# Shaping an antibody against a bacterial HPt domain

The target, an HPt domain-containing protein from a Spirochaetales bacterium: MHAVEEHHRFDKLIRKYYCDQQMIRELLKILVRDLPNSLHELEAGLMETNVAKVRKAAHSLANISGTVLESEILDLARKVEYACASQNLKEAELYLPPLRERVSELCVDAGKFLQVS

The starting antibody Fv: VH: QVQLVQSGAEVKKPGSSVKVSCKASGYTFTETGINWVRQAPGQGLEWMGEIILKVDKIYYNEKFKAKATITADKSTSTAYMELSSLRSEDTAVYYCARDDRQRGPVMDYWGQGTTVTVSS VL: DIQMTQSPSSLSASVGDRVTITCRASQDVGHDLNWYQQKPGKAPKLLIYYASNLHSGVPSRFSGSGSGTDFTFTISSLQPEDIATYFCQQDDYLPYTFGGGTKVEIK

Predicted structure:
């Protein structure tokens, strides 16, 4: 579901920084590369029962998503971090399906934005 | 323990320049931004600009674009702001403040401030 | 630029009083409004972010509310150590802008 159309998704980010579309495109290129990798590391950490690896991957997801003002992914990543601080990988695992879905949607929208020009 | 430590007070003559430093510790400097804020005596706070280290971008408040130059040295985790062609109106306290570039405020931790006094 | 109009510019109240400060933005800033406390000779200190979230270590007598253009900061029971100037600040759009400040004093 697109509550916000694909170019509308990044409009706030662009306007915030004096309509600097070139900087935003650079951020989105980093995002499309790094967000899926961090999600993969989170999944691997869960399979390995490695709390530190899961927490580190969640921190990376939070940093990337926060930088582009993606609060839902940020909130989910923060919840994973909190669960890891409590050694509760069972709870952390509950956030993986919505994280996967939201990251996929964001990367699709970012890819569409990057193809315009 | 996030900490921003600024350089000491400066007394300068009109027409000269000054470079204020802001050394960060206790966190990963290059994942963040650094804001500069000025406060003239008895006055409010004015945002001067921000360096966003993840993308090496600097944004200025138009009011200060010709006055201030913001830089950073990633190897020493230090941000700088240079003020040129100083006038008496530039007398103020200058603060640096961290933008952690995650959810939340753009100025969560502040340096102690650097007083710059410009007098003839 | 988004102008932030803060009122009152100063106030005097007794220990234990409820203190309310308002901040109005010249355009909609959503929830991207922060509140700072500045004591004489000191750097500002973040108290409230995202309109209503208490920053780590901040006493619960401080609170914030509002969205869009109208925001409120409240001290539920004023303490002697709350003598300071309080600033609102929007971080929705560059340039980031501050309210004019509210100086709070004890009677």
């Amino acid at each position: 579901m697109h509550a916000v159309e694909e170019h509308h998704r990044f409009d706030k980010l662009i306007r915030k920084y004096y309509c600097d579309q070139q900087m935003i495109r650079e951020l989105l290129k980093i995002l499309v590369r790094d967000l899926p990798n961090s999600l993969h590391e989170l999944e691997a950490g869960l399979m390995e029962t490695n709390v530190a690896k899961v927490r580190k991957a969640a921190h990376s997801l939070a940093n990337i998503s926060g930088t582009v003002l993606e609060s839902e992914i940020l909130d989910l990543a923060r919840k994973v971090e909190y669960a890891c601080a409590s050694q509760n990988l069972k709870e952390a695992e509950l956030y993986l399906p919505p994280l996967r879905e939201r990251v996929s949607e964001l990367c699709v929208d970012a890819g569409k934005f990057l193809q315009v020009s | 323990q996030v900490q921003l430590v600024q350089s000491g007070a400066e007394v300068k003559k009109p027409g000269s320049s000054v470079k204020v430093s802001c050394k960060a510790s206790g966190y990963t400097f290059t994942e963040t931004g650094i804001n500069w804020v000025r406060q003239a005596p008895g006055q409010g706070l004015e945002w001067m600009g921000e360096i966003i280290l993840k993308v090496d971008k600097i944004y200025y408040n138009e009011k200060f674009k010709a006055k201030a130059t913001i830089t950073a040295d990633k190897s020493t985790s230090t941000a700088y702001m240079e003020l040129s062609s100083l006038r008496s109106e530039d007398t103020a306290v200058y603060y640096c403040a961290r933008d952690d570039r995650q959810r939340g405020p753009v100025m969560d931790y502040w340096g102690q401030g650097t007083t710059v006094t410009v007098s003839s | 630029d988004i102008q932030m109009t803060q009122s009152p510019s100063s106030l005097s109240a007794s220990v234990g009083d409820r203190v309310t400060i308002t901040c109005r933005a010249s355009q909609d800033v959503g929830h991207d409004l922060n509140w700072y406390q500045q004591k004489p000779g000191k750097a500002p200190k973040l108290l409230i972010y995202y309109a209503s979230n208490l920053h780590s270590g901040v006493p619960s007598r401080f609170s914030g509310s509002g969205s869009g253009t109208d925001f409120t900061f409240t001290i539920s029971s004023l303490q002697p150590e709350d003598i300071a100037t309080y600033f609102c600040q929007q971080d929705d759009y560059l340039p980031y802008t501050f309210g004019g400040g509210t100086k709070v004093e004890i009677k």

The site is mostly helical, running from Lys12 through a loop bearing Tyr17, Tyr18 and Asp20 to Met23 and Leu27, with a second patch around Asn63, Thr67 and Arg78. Antibody residues carry H: or L: for the heavy or light chain, target residues have no prefix, and numbering is sequential along each chain. All structures and binding outcomes here are computed, not measured.

1. What do H:K57F and H:Y59E do together? In CDR-H2, H:Lys57 rests on Met23, while H:Tyr59 lies against Tyr17, Tyr18, Asp20 and Met23 and hydrogen-bonds to Asp20. The result is a large predicted loss, with no reliable pose. Replacing a well-packed ring with a negative charge near Asp20 is a plausible cause, though the two substitutions cannot be separated.

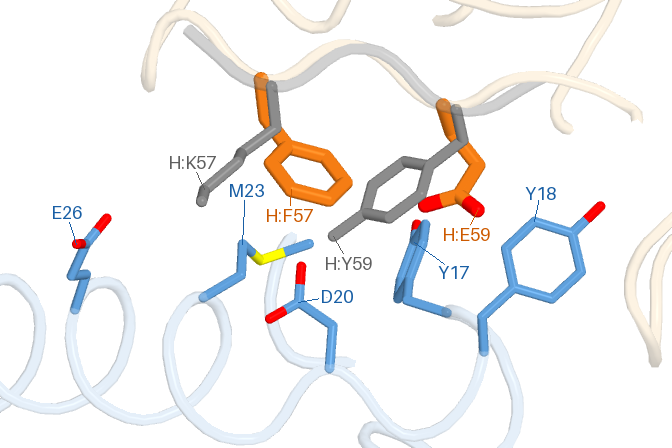
H:K57F and H:Y59E overlaid on the earlier pose near Tyr17, Tyr18, Asp20 and Met23, with old side chains gray, new ones orange and target residues blue. Here and below, any dashes link polar atoms that lie close in one sampled model; the text goes by what most predictions agree on, which may be fewer bonds.

2. How does L:D92S fare? L:Asp92, in CDR-L3, forms a salt bridge with Lys12. The variant is predicted to bind far worse, and the model cannot place it with confidence. The starting design may depend on that charge pair, which serine cannot supply.

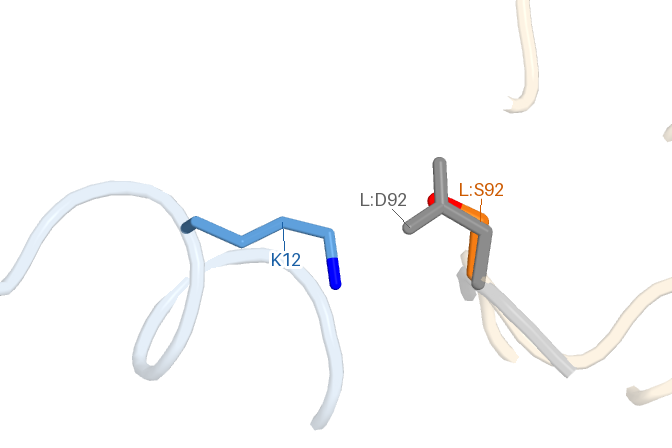
L:D92S overlaid on the earlier pose beside Lys12.

3. What about H:Q102S in CDR-H3? H:Gln102 hydrogen-bonds to Arg78. This substitution is predicted to be beneficial, and the variant becomes the running best. Serine nestles against Ala62 and Asn63, so a shorter side chain probably lets the loop sit closer to that helix.

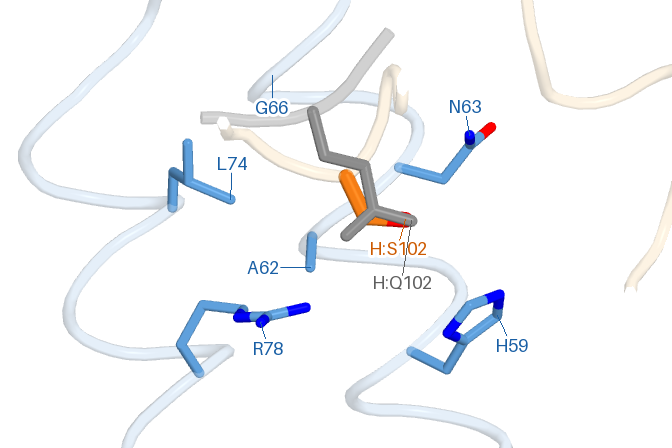
H:Q102S among His59, Ala62, Asn63 and Arg78.

4. What happens with H:S102V, at the serine lying against Ala62 and Asn63? The variant is expected to be a weaker binder, so serine stays. Valine touches the same two residues, and L:Tyr93 gains a hydrogen bond to Arg15. The contacts don't explain the loss, but a branched, nonpolar group may fit this spot less comfortably.

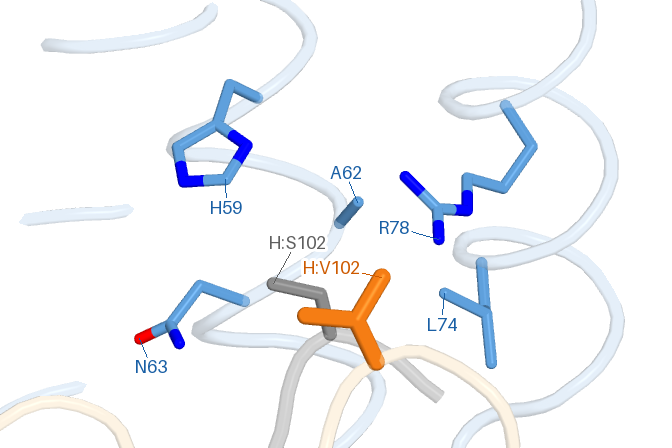
H:S102V beside Ala62, Asn63 and Arg78.

5. How do L:D91E and L:Y93S work as a pair? In CDR-L3, L:Asp91 has a backbone hydrogen bond with Lys16, and L:Tyr93 leans on Arg15 and Lys16. Together they bring a predicted gain, and both join the running best. Glutamate keeps the backbone bond, while serine only grazes Arg15 and Lys16. Elsewhere, H:Val55 reaches Glu26 and L:Asp92 loses its salt bridge. The longer acid may suit Lys16, but neither substitution can be credited alone.

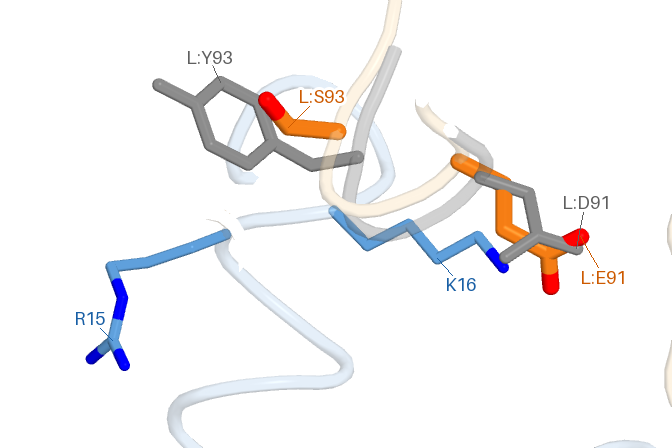
L:D91E and L:Y93S next to Arg15 and Lys16.

6. What follows from combining H:Y59F with H:R101N? H:Tyr59 hydrogen-bonds to Asp20 amid its packing contacts, and H:Arg101, in CDR-H3, hydrogen-bonds to Tyr17 and rests on Thr67. The pair is predicted to be strongly deleterious and yields no dependable pose. Phenylalanine lacks the hydroxyl for Asp20, and asparagine is much shorter than arginine. Either could be responsible.

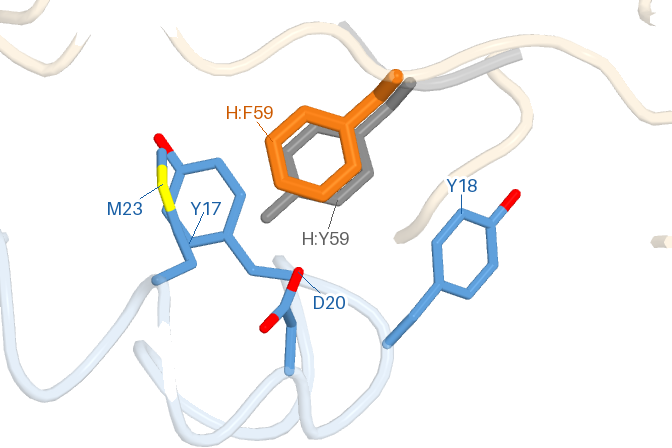
H:Y59F beside Tyr17, Tyr18, Asp20 and Met23.

7. What does H:R101L do on its own, replacing the arginine that contacts Tyr17 and Thr67? It is predicted to bind much worse and is dropped. Leucine touches Thr67 and bonds to it through the backbone, but loses Tyr17. In CDR-H1, H:Glu31 gives up hydrogen bonds to His59 and Asn63, and H:Ser102 leaves Ala62. The substitution seems to unsettle the surrounding interface.

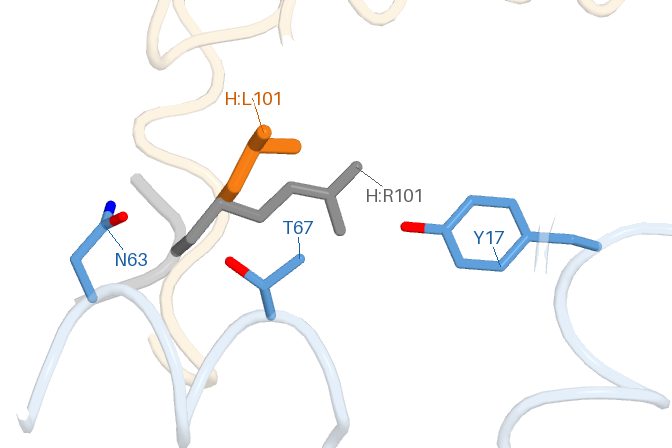
H:R101L with Tyr17, Asn63 and Thr67.

8. How does the site take H:K54Q? H:Lys54, in CDR-H2, lies against Ile30 and hydrogen-bonds to Asn63. The outcome is a predicted loss, so lysine remains. Glutamine bonds to Thr67 instead, and H:Glu31 again loses its two hydrogen bonds. Lysine's reach probably matters, offering a hydrocarbon stem to Ile30 and an amine to Asn63.

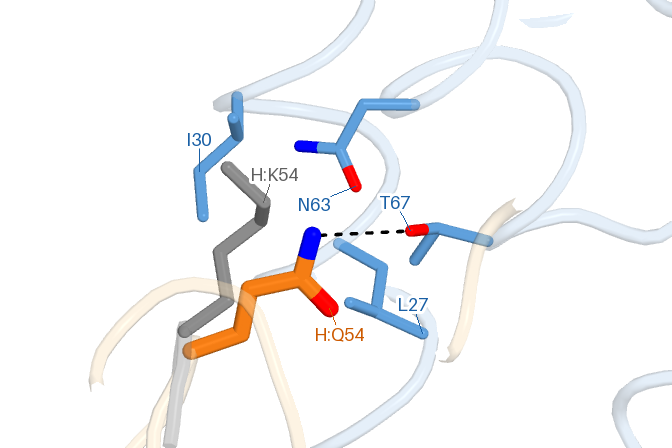
H:K54Q among Leu27, Ile30, Asn63 and Thr67.

9. And H:R101Y, at the same arginine between Tyr17 and Thr67? This variant is expected to be a stronger binder and takes over as the running best. Tyrosine sits on Thr67 without the hydrogen bond to Tyr17, so that bond is dispensable, and H:Arg103 now touches Arg78. Arginine and tyrosine both carry a large, flat group with a polar edge, which may fill this space better than leucine does.

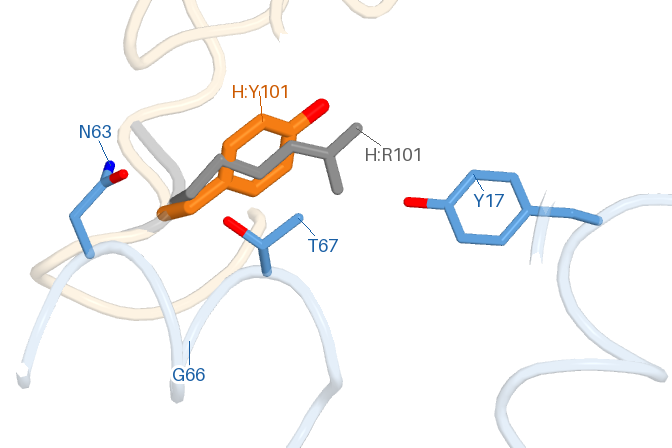
H:R101Y near Tyr17, Asn63, Gly66 and Thr67.

10. What comes of H:E31L with L:E91Y? H:Glu31 hydrogen-bonds to His59 and contacts Asn63, and in the running best L:Glu91 forms a salt bridge with Lys16. The combination is predicted to be deleterious, and both glutamates stay. Each new residue keeps just a backbone hydrogen bond, leucine to Asn63 and tyrosine to Lys16. Small contacts come and go elsewhere, but the likelier cost is losing one or both acid interactions.

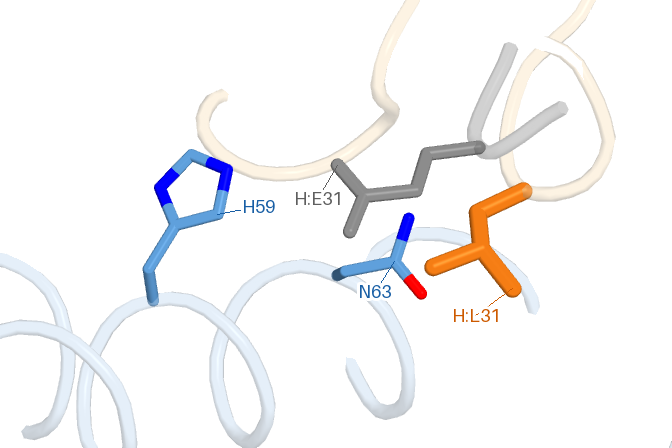
H:E31L beside His59 and Asn63.

11. What is the effect of H:K54W plus H:Y59Q? The lysine spans Ile30 and Asn63, and the tyrosine covers Tyr17, Tyr18, Asp20 and Met23. A large predicted loss rules out the pair. Tryptophan contacts Ile30, Ile64 and Thr67 but not Asn63. Glutamine still bonds to Asp20 but no longer touches Tyr18, and H:Val55 slides from Met23 and Glu26 toward Ile30. Extra bulk at one position, a missing ring at the other, or both may displace CDR-H2.

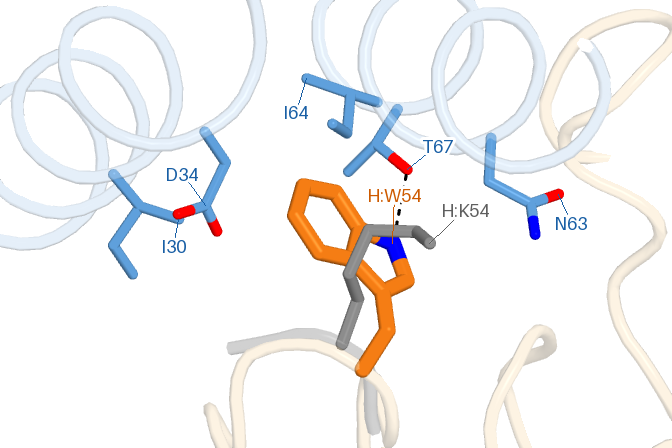
H:K54W near Ile30, Asn63, Ile64 and Thr67, with the old binder overlaid on the new pose.

12. Where does L:D32I lead? L:Asp32, in CDR-L1, makes a salt bridge with Lys12 in the running best. The substitution is predicted to be neutral and is not adopted. Isoleucine only brushes Lys12, while H:Ser102 trades its contact with Ala62 for a hydrogen bond to Asn63. This salt bridge apparently adds little here, perhaps because water competes for both charges.

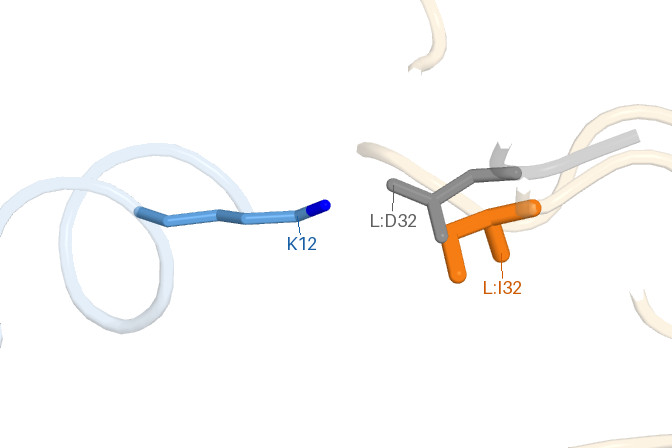
L:D32I next to Lys12.

13. How does H:S102I compare with the running best? H:Ser102 touches Ala62 and Asn63 and has a backbone hydrogen bond with Arg78. The variant is expected to be a far weaker binder, so serine is retained. The pose shifts, isoleucine lands on Ile30, and H:Glu31 loses its bond to His59. Together with the glutamine and valine results, this suggests little room beyond a serine.

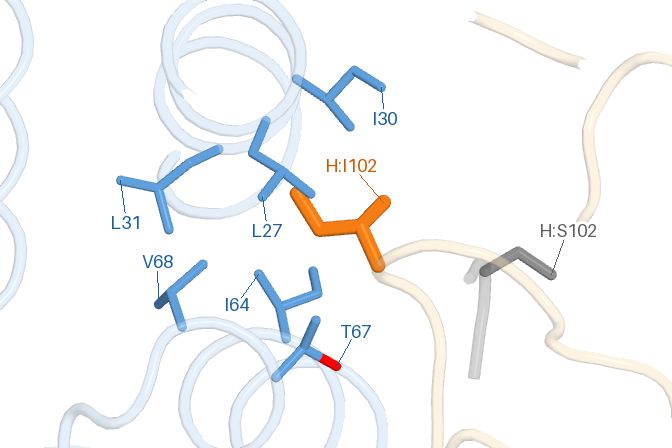
H:S102I near Leu27, Ile30, Ile64 and Thr67, with the old binder overlaid on the new pose.

14. What does L:D92L change? By now, L:Asp92 makes only glancing contact with Lys12 and Lys16. Predicted binding is essentially unchanged, and the running best stands. Leucine is just as marginal. The contrast with L:D92S probably reflects context: that substitution removed a salt bridge this aspartate no longer makes.

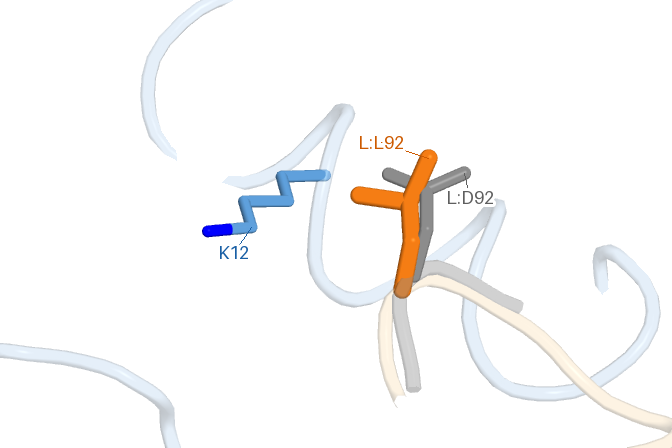
L:D92L beside Lys12.

The best design overall comes from trial 9 and carries H:R101Y, H:Q102S, L:D91E and L:Y93S. It is predicted to bind far better than the start, with a confidently modelled interface.

Its sequence: VH: QVQLVQSGAEVKKPGSSVKVSCKASGYTFTETGINWVRQAPGQGLEWMGEIILKVDKIYYNEKFKAKATITADKSTSTAYMELSSLRSEDTAVYYCARDDYSRGPVMDYWGQGTTVTVSS VL: DIQMTQSPSSLSASVGDRVTITCRASQDVGHDLNWYQQKPGKAPKLLIYYASNLHSGVPSRFSGSGSGTDFTFTISSLQPEDIATYFCQQEDSLPYTFGGGTKVEIK

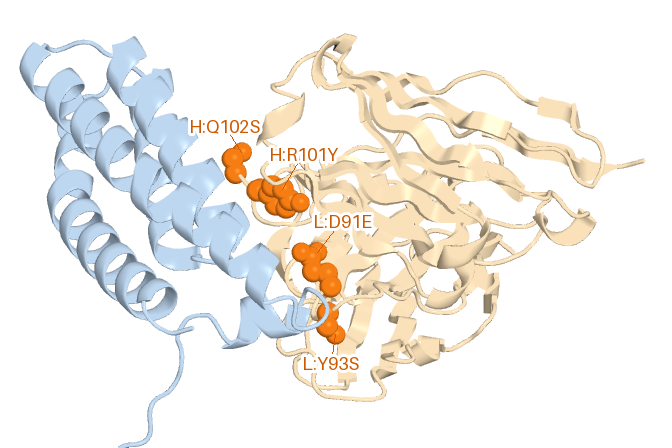
The final complex, with the target pale blue, the binder pale orange and side chains that differ from the start as orange spheres.

So what does this target want? Around Asn63 and Thr67, the predictions favor tyrosine at H:101, a small serine at H:102 and a long lysine at H:54. They also support keeping H:Tyr59 against the Tyr17 to Met23 stretch, H:Glu31 at His59, and L:Glu91 with L:Ser93 at Lys16, although these were only changed in pairs. H:Val55 on Met23 and Leu27, and L:Leu94 on Tyr17 and Tyr18, supply nonpolar contacts that remain untested.

The predictions argue against branched hydrophobic side chains at H:101 and H:102, and against glutamine at H:54. Near Lys12, either L:32 or L:92 tolerates a nonpolar residue in the final design, but check the charge pairing first, since the starting design is predicted to suffer badly from losing L:Asp92.